Mutating a helical minibinder against an MpsC domain protein

The target is a Na+-translocating membrane potential-generating system MpsC domain-containing protein, possibly just one domain of it: MNLASNDAKKLLAQLYNDVSRELFGVGTTLLKVTVANQMVTIQAKHKRAIRSMALAGEVPSLKLEVDFHLSLLYKRKLTEQLDNHFPEAIDVVLRDYDAHTQWAVTNILFHHPILD

The starting design is a 93-residue minibinder: SRREREARKLGEKILIELFRLVDLMEEIQAKAENGEEGTPEFRELLERFFKLLDKIQREVRRAMRLVSGEPRRRGRHLLRRLRRIRREFERFQ

Computed backbone of the complex, before any changes:
């Protein structure tokens, strides 16, 4: 499969957004899929409503913990979807997520170069 | 094992529900700050919050019966935090 093709990039974007809908109830914005050699990069801005400017006590600390654990769950769910569509091809999925800006970057490294 | 699979699935459900609980808490606090505490919409949000909170607490207690050691201690700690949160939001009733 040519992972640099428009069809492959569309599938990767769909898998990413499927996980977002499962976990957050909504998709993402500014999603971009970039392919280079053995790596696919997905960058996206997740949606989260900011409704209160003054949070105190347990709410801010719980929010932070939940956000951290959801990012870990996101990585696991996405890896499962990728493994289902690309059996034995994925070497590692690396992800970082910034809860303040809602930006996430996910790098998917394949065992072999992807251009064929 | 069946218990491990059940505990994992329940933990994921709890995490997703906690995310939604935080969203509700933020919405309720924002509406209160904007002077909307007396509206039917505020009352409906508050009812949804307490209903979800009750559900999460029951699920955490159930999850704790499926696990031991550190995971169980984390569940106990979470229940204490949820009780403190409940007290904070009871002032709106």

The site centers on the target's helical stretch from E58 to K77, where nonpolar V59, L62, V66, L70 and L73 lie among charged residues. Beside it are target residues R21 to G25 and a loop from R48 to A56. The binder faces all this with helices 1 and 3.

All structures and outcomes here are computed predictions, not measurements. Mutations are always in the binder, and each mutant is built from and compared with the reference, meaning the best design so far.

The first mutant combines L15->Q and R81->F. L15 lies against target V66, H69, L70 and L73, while R81 touches target L62, forms salt bridges with E58 and E65, and hydrogen bonds to S61. The predicted effect on binding is very unfavorable. The model cannot place this mutant reliably, so its contacts are unknown. Putting an amide on a greasy patch and removing a charge partner could both hurt.

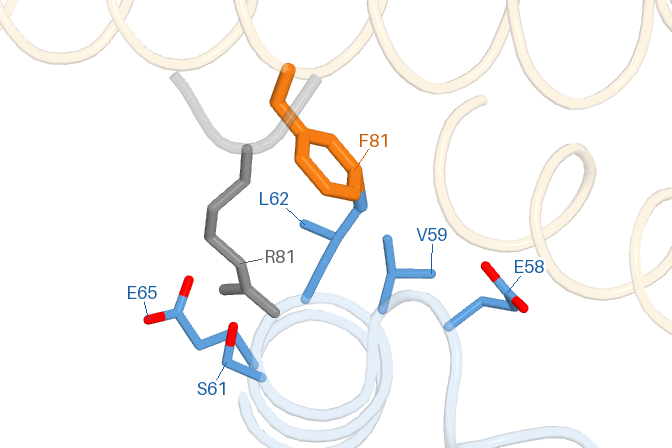
R81->F near target E58, S61, L62 and E65, with the old side chain gray, the new one orange and target residues blue. Each close-up shows one of several predicted models, with close polar atoms joined by dashes; only those that persist from model to model count as bonds in the text.

Next is E12->R. The glutamate touches target L73 and forms salt bridges with R76 and K77. With this arginine present, the binder's hold is predicted to loosen. R12 still reaches L73, but now brings positive charge up to the target's two basic residues. Trading attraction for repulsion probably outweighs a new salt bridge from binder D23 to target R48.

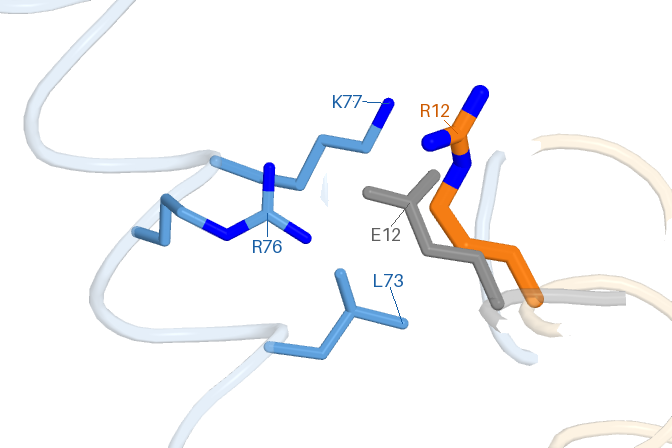
E12->R beside target L73, R76 and K77.

M25->F changes a helix 1 residue resting on target V59. There is reason to expect binding that is neither stronger nor weaker. The ring rests on the same valine, and binder I85 now touches it too. Either nonpolar side chain seems able to cover this spot, and the starting design remains the reference.

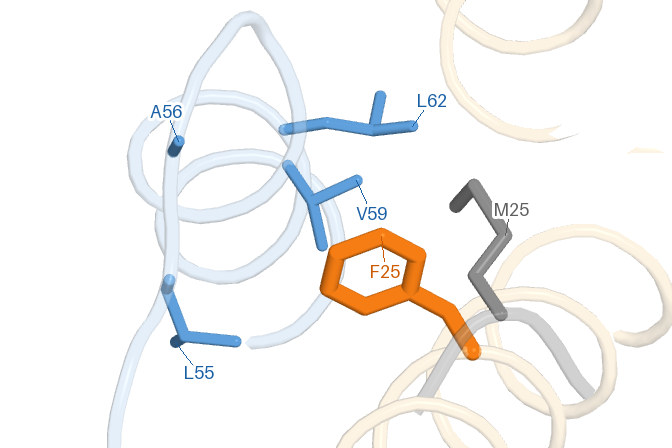
M25->F near target L55, A56, V59 and L62.

L15->Y replaces the leucine that lies across target V66, H69, L70 and L73. Adding it should make predicted binding no different. Tyrosine keeps V66 and H69, gives up both target leucines and hydrogen bonds to target E65. The new bond may offset the lost packing, and the reference keeps L15.

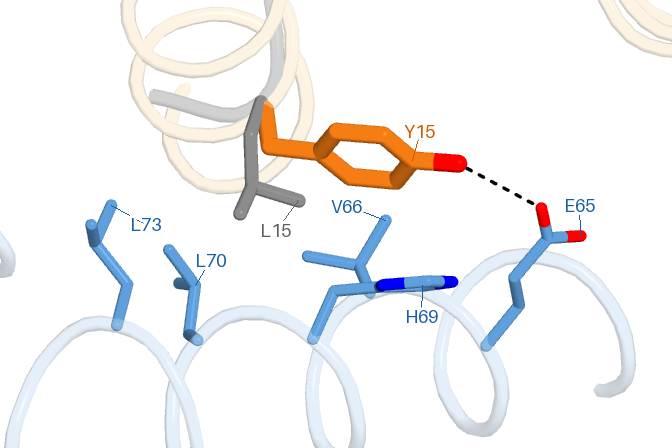
L15->Y with target E65, V66, H69, L70 and L73.

F19->E and V22->M come together. In helix 1, F19 contacts target F24, R48, V66 and L70, and V22 contacts target L62 and K63. The result is likely a better binder, and it becomes the reference. E19 still touches F24 and L70 and makes salt bridges with target R48 and R51, despite sitting near the acidic D67. M22 keeps valine's partners, while binder R20 gains contact with target F24 and a hydrogen bond to the L23 backbone. Pairing with the arginines is a plausible benefit, but neither mutation is tested alone.

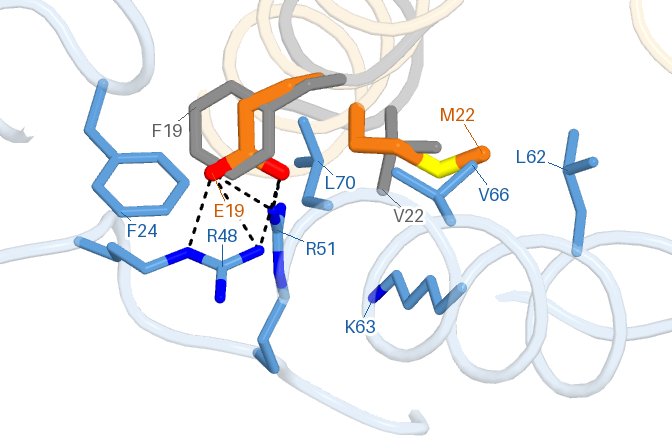
F19->E and V22->M among target F24, R48, R51, L62, K63, V66 and L70.

E26->L and Q29->K both face the target's loop, where E26 touches R51 and hydrogen bonds to the S52 backbone, and Q29 touches L55. Bearing both, the binder is predicted to bind with about unchanged strength. L26 lies against target A49 and L55, K29 stays on L55, and binder F89 loses it. Nonpolar contact may compensate for the missing hydrogen bond. Neither mutation is kept.

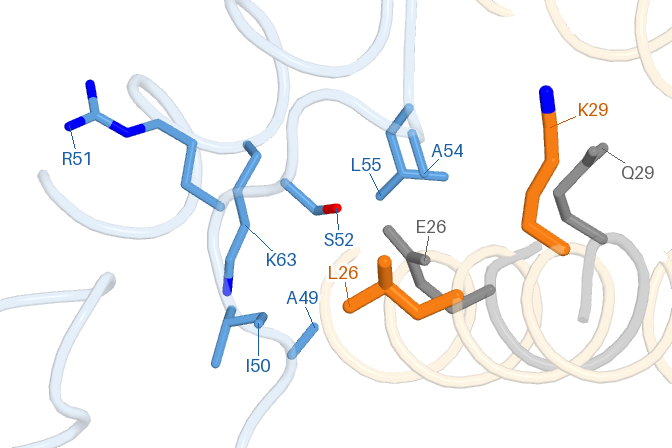
E26->L and Q29->K beside target A49, R51, S52 and L55.

Q29->V, on its own, replaces the glutamine touching target L55. The prediction is favorable, making this the new reference. Valine contacts target M53 here, and A54 and L55 in later models. A compact nonpolar side chain probably suits this hydrophobic stretch of loop better than a flexible amide does.

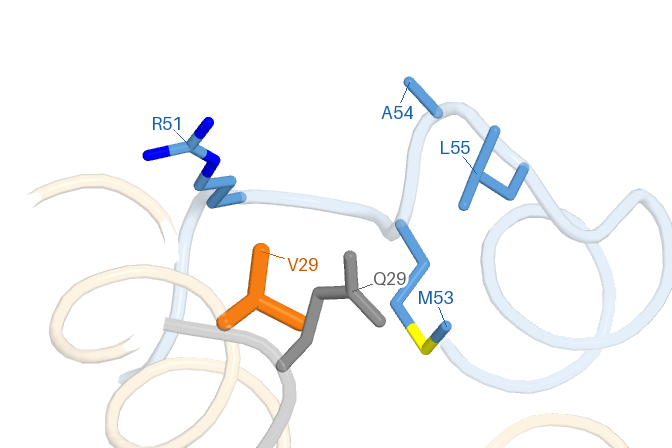
Q29->V near target M53, A54 and L55.

The next pair is E19->R and M25->I. E19 touches target F24 and L70 and pairs with R48, and M25 sits on target V59. With these two present, the modeled hold loosens greatly. I25 keeps V59, and R19 keeps F24 and L70 but now faces R48 with a like charge. Binder R20 also loses its hydrogen bonds to the target backbone. Charge reversal is the likelier culprit, though isoleucine may contribute.

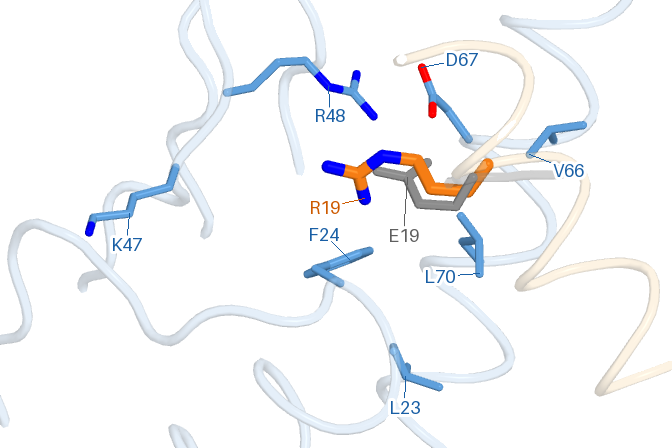
E19->R with target F24, R48, D67 and L70.

L15->T changes the leucine that, in this reference, contacts target V66, H69 and L70. There is reason to expect weaker binding. Threonine retains H69 and L70 but misses V66, and binder M22 shifts from target L62 to V66. Since tyrosine is tolerated here, I suspect the patch needs more nonpolar bulk than threonine offers.

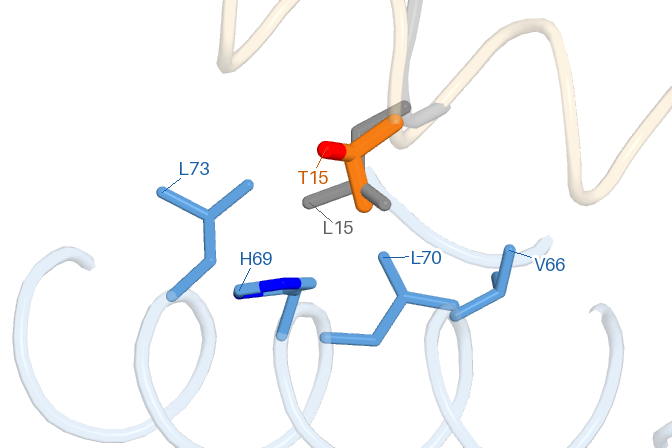
L15->T against target V66, H69, L70 and L73.

E19->D is paired with E26->R. E19 touches target F24 and L70 and pairs with R48, while E26 touches target A49 and R51 and hydrogen bonds to the I50 backbone. Adding both should make predicted binding weaker. D19 keeps the salt bridge and L70 but loses F24, and R26 keeps the loop contacts and adds I50 packing. Aspartate may be too short, or arginine may be unwelcome beside target R51.

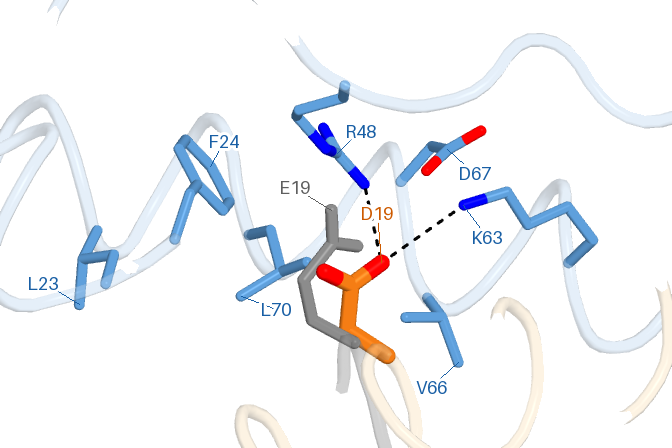
E19->D near target F24, R48, D67 and L70.

A30->R and E33->M sit farther along helix 1, where A30 grazes target R51 and E33 forms a salt bridge with it. This is likely a poorer binder than the reference. R30 finds no lasting partner and M33 only brushes target A54. Losing an acid and adding a base near R51 could explain the drop.

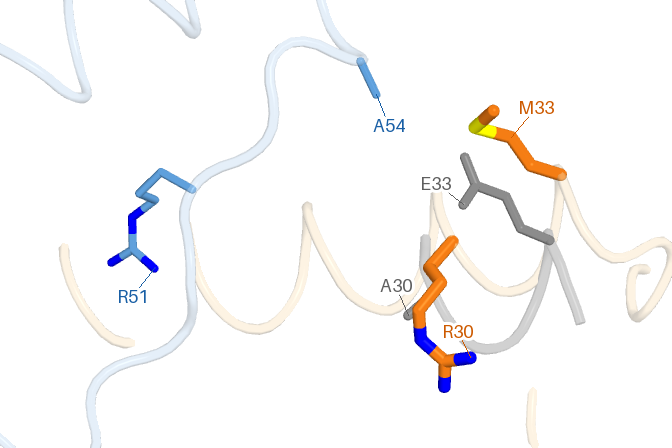
E33->M and A30->R near target R51 and A54.

L53->I in helix 2 and G75->A in helix 3 change residues with no regular target contact. Carrying both, the binder is predicted to bind more strongly, and this becomes the reference. Neither new residue engages the target, so contacts do not explain the gain. Alanine generally stabilizes helices better than glycine, which might help, but the two mutations are not separated.

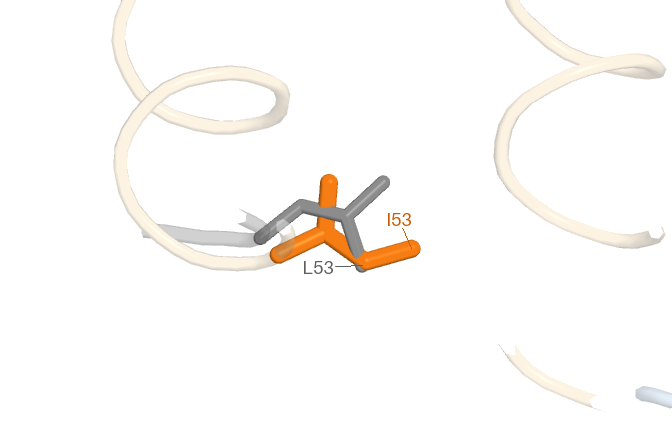
L53->I, with no target residue close enough to draw.

G11->S in helix 1 and R61->K in helix 2 also replace residues that make no consistent target contact. The prediction is strongly unfavorable. Both replacements remain out of contact, yet binder D23 and E26 lose their hydrogen bonds to the backbone of target A49 and I50, with E26 moving to S52. A shift in the binder's own packing is possible, but the contacts do not establish a cause.

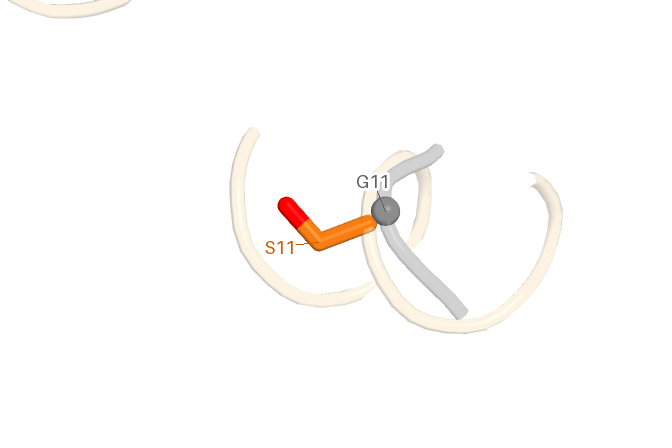
G11->S, with no target residue near enough to show.

L18->E comes with E26->T. L18 rests on target V66, and E26 lies against target A49 and I50, hydrogen bonding to the I50 backbone. Provided both are present, the hold is expected to loosen sharply. E18 puts a charge against the valine, T26 merely skims the loop, and binder R20 and D23 lose their bonds to the target backbone. Either a poorly hydrated acid or threonine's short reach could be responsible.

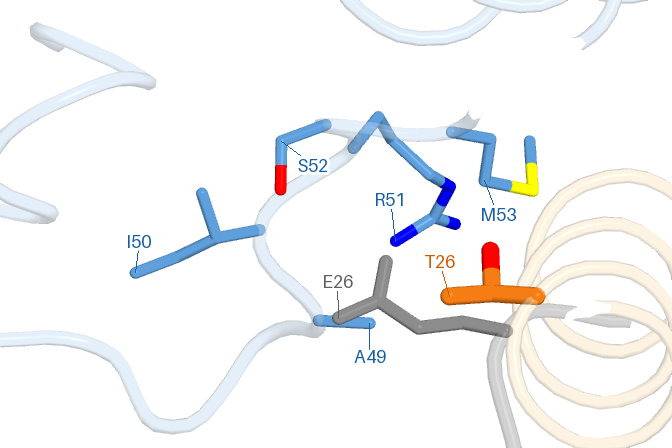
E26->T beside target A49, I50, R51 and M53.

Next are R20->Q and E33->L. R20 touches target F24 and hydrogen bonds to the L23 backbone, whereas E33 now just grazes target A54. There is reason to expect weaker binding. L33 is equally peripheral, Q20 disengages, and binder D23 and E26 lose their bonds to the target loop. Glutamine probably lacks arginine's reach, though a cost from L33 cannot be excluded.

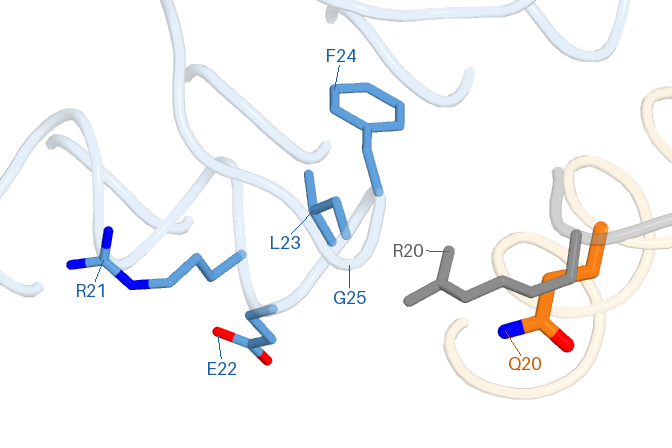
R20->Q near target E22, L23 and F24.

M22->Y is also tried with E33->L. M22 contacts target L62 and K63, and E33 brushes target A54. Adding this pair should make predicted binding much weaker. L33 still only brushes A54, while Y22 leaves L62 and spreads over target A49, L55, V59 and K63. Binder E26 swaps its backbone partner from target I50 to S52. The ring may crowd the loop, so extra contacts need not mean a better fit.

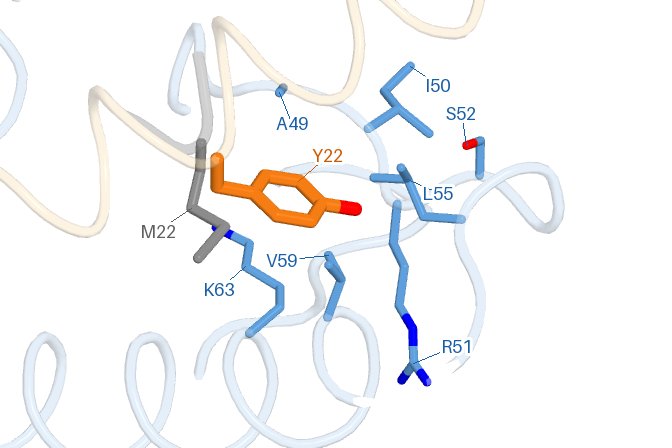
M22->Y among target A49, L55, V59 and K63.

D23->W and V29->T replace an aspartate bonded to the target's A49 backbone and a valine against target A54 and L55. This is likely a poorer binder than the reference. W23 lies along target K47, R48 and A49 without that hydrogen bond, T29 hardly reaches L55, and binder R20 lets go of target L23 and F24. The ring's added surface apparently fails to repay these losses, and threonine's hydroxyl may suit the nonpolar loop poorly.

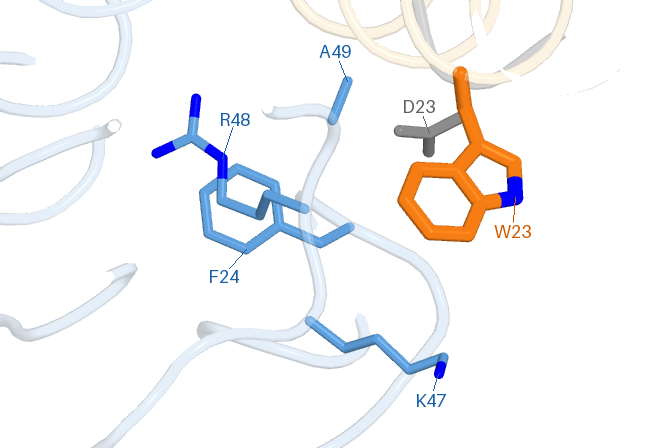
D23->W beside target K47, R48 and A49.

E19->Y and D23->I remove two acids, one touching target F24 and L70 while pairing with R48, the other bonded to the target's A49 backbone. Bearing these substitutions, the binder is predicted to bind far less strongly. Y19 keeps F24 and L70 without the salt bridge, I23 only grazes A49, and binder R20 again disengages from target L23 and F24. Together they seem to dismantle the polar contacts on this side of the interface.

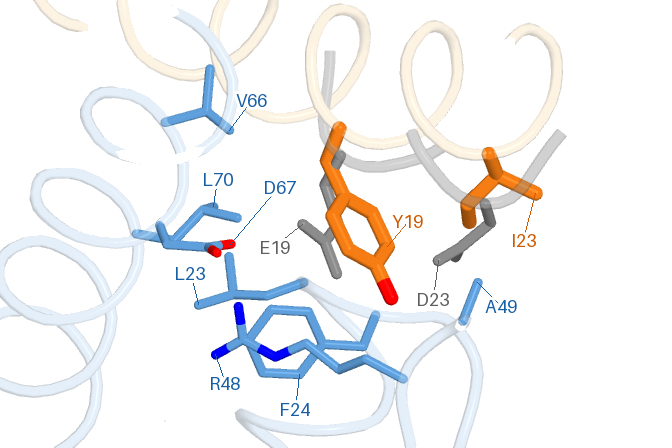
E19->Y and D23->I near target F24, R48, A49 and L70.

The best design overall carries F19->E, V22->M, Q29->V, L53->I and G75->A. It has a confidently modeled interface and is predicted to bind far better than the start: SRREREARKLGEKILIELERLMDLMEEIVAKAENGEEGTPEFRELLERFFKLIDKIQREVRRAMRLVSGEPRRRARHLLRRLRRIRREFERFQ

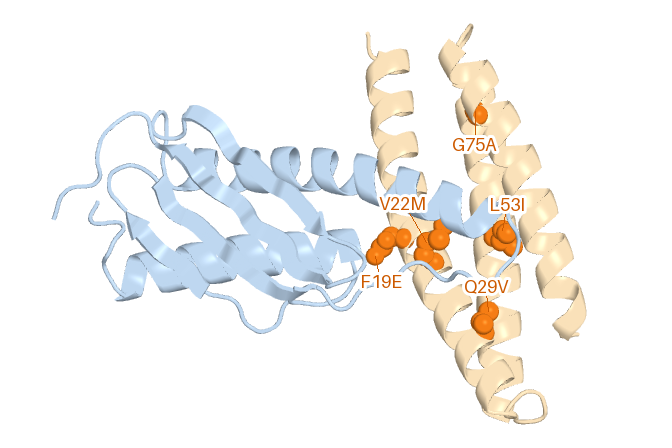
The final complex, with the target pale blue, the binder pale orange and side chains that differ from the start as orange spheres.

For this target, the predictions favor a nonpolar stripe along binder helix 1: leucine or tyrosine at 15 and leucine at 18 around target V66, methionine at 22 against target L62 and K63, methionine or phenylalanine at 25 on target V59, and valine at 29 by target A54 and L55. Around that stripe, they favor complementary charges, with binder E12 facing target R76 and K77, and binder E19 facing target R48. Binder R20, D23 and E26 hydrogen bond to the target backbone, although a mutant with leucine at 26 comes out even. On helix 3, binder R81 and R84 pair with target E58, R81 also reaches E65, and I85 and F89 cover target V59 and L55, though none of these is tested alone.

The clearest things to avoid are a positive charge at binder position 12 and a small polar residue at 15. Paired mutants also argue, less directly, against replacing E19, shortening R20, or putting a charge at 18, tyrosine at 22 or a hydrophobic residue at 23. Positions away from the target deserve attention too, since the predictions favor I53 with A75 and strongly disfavor S11 with K61.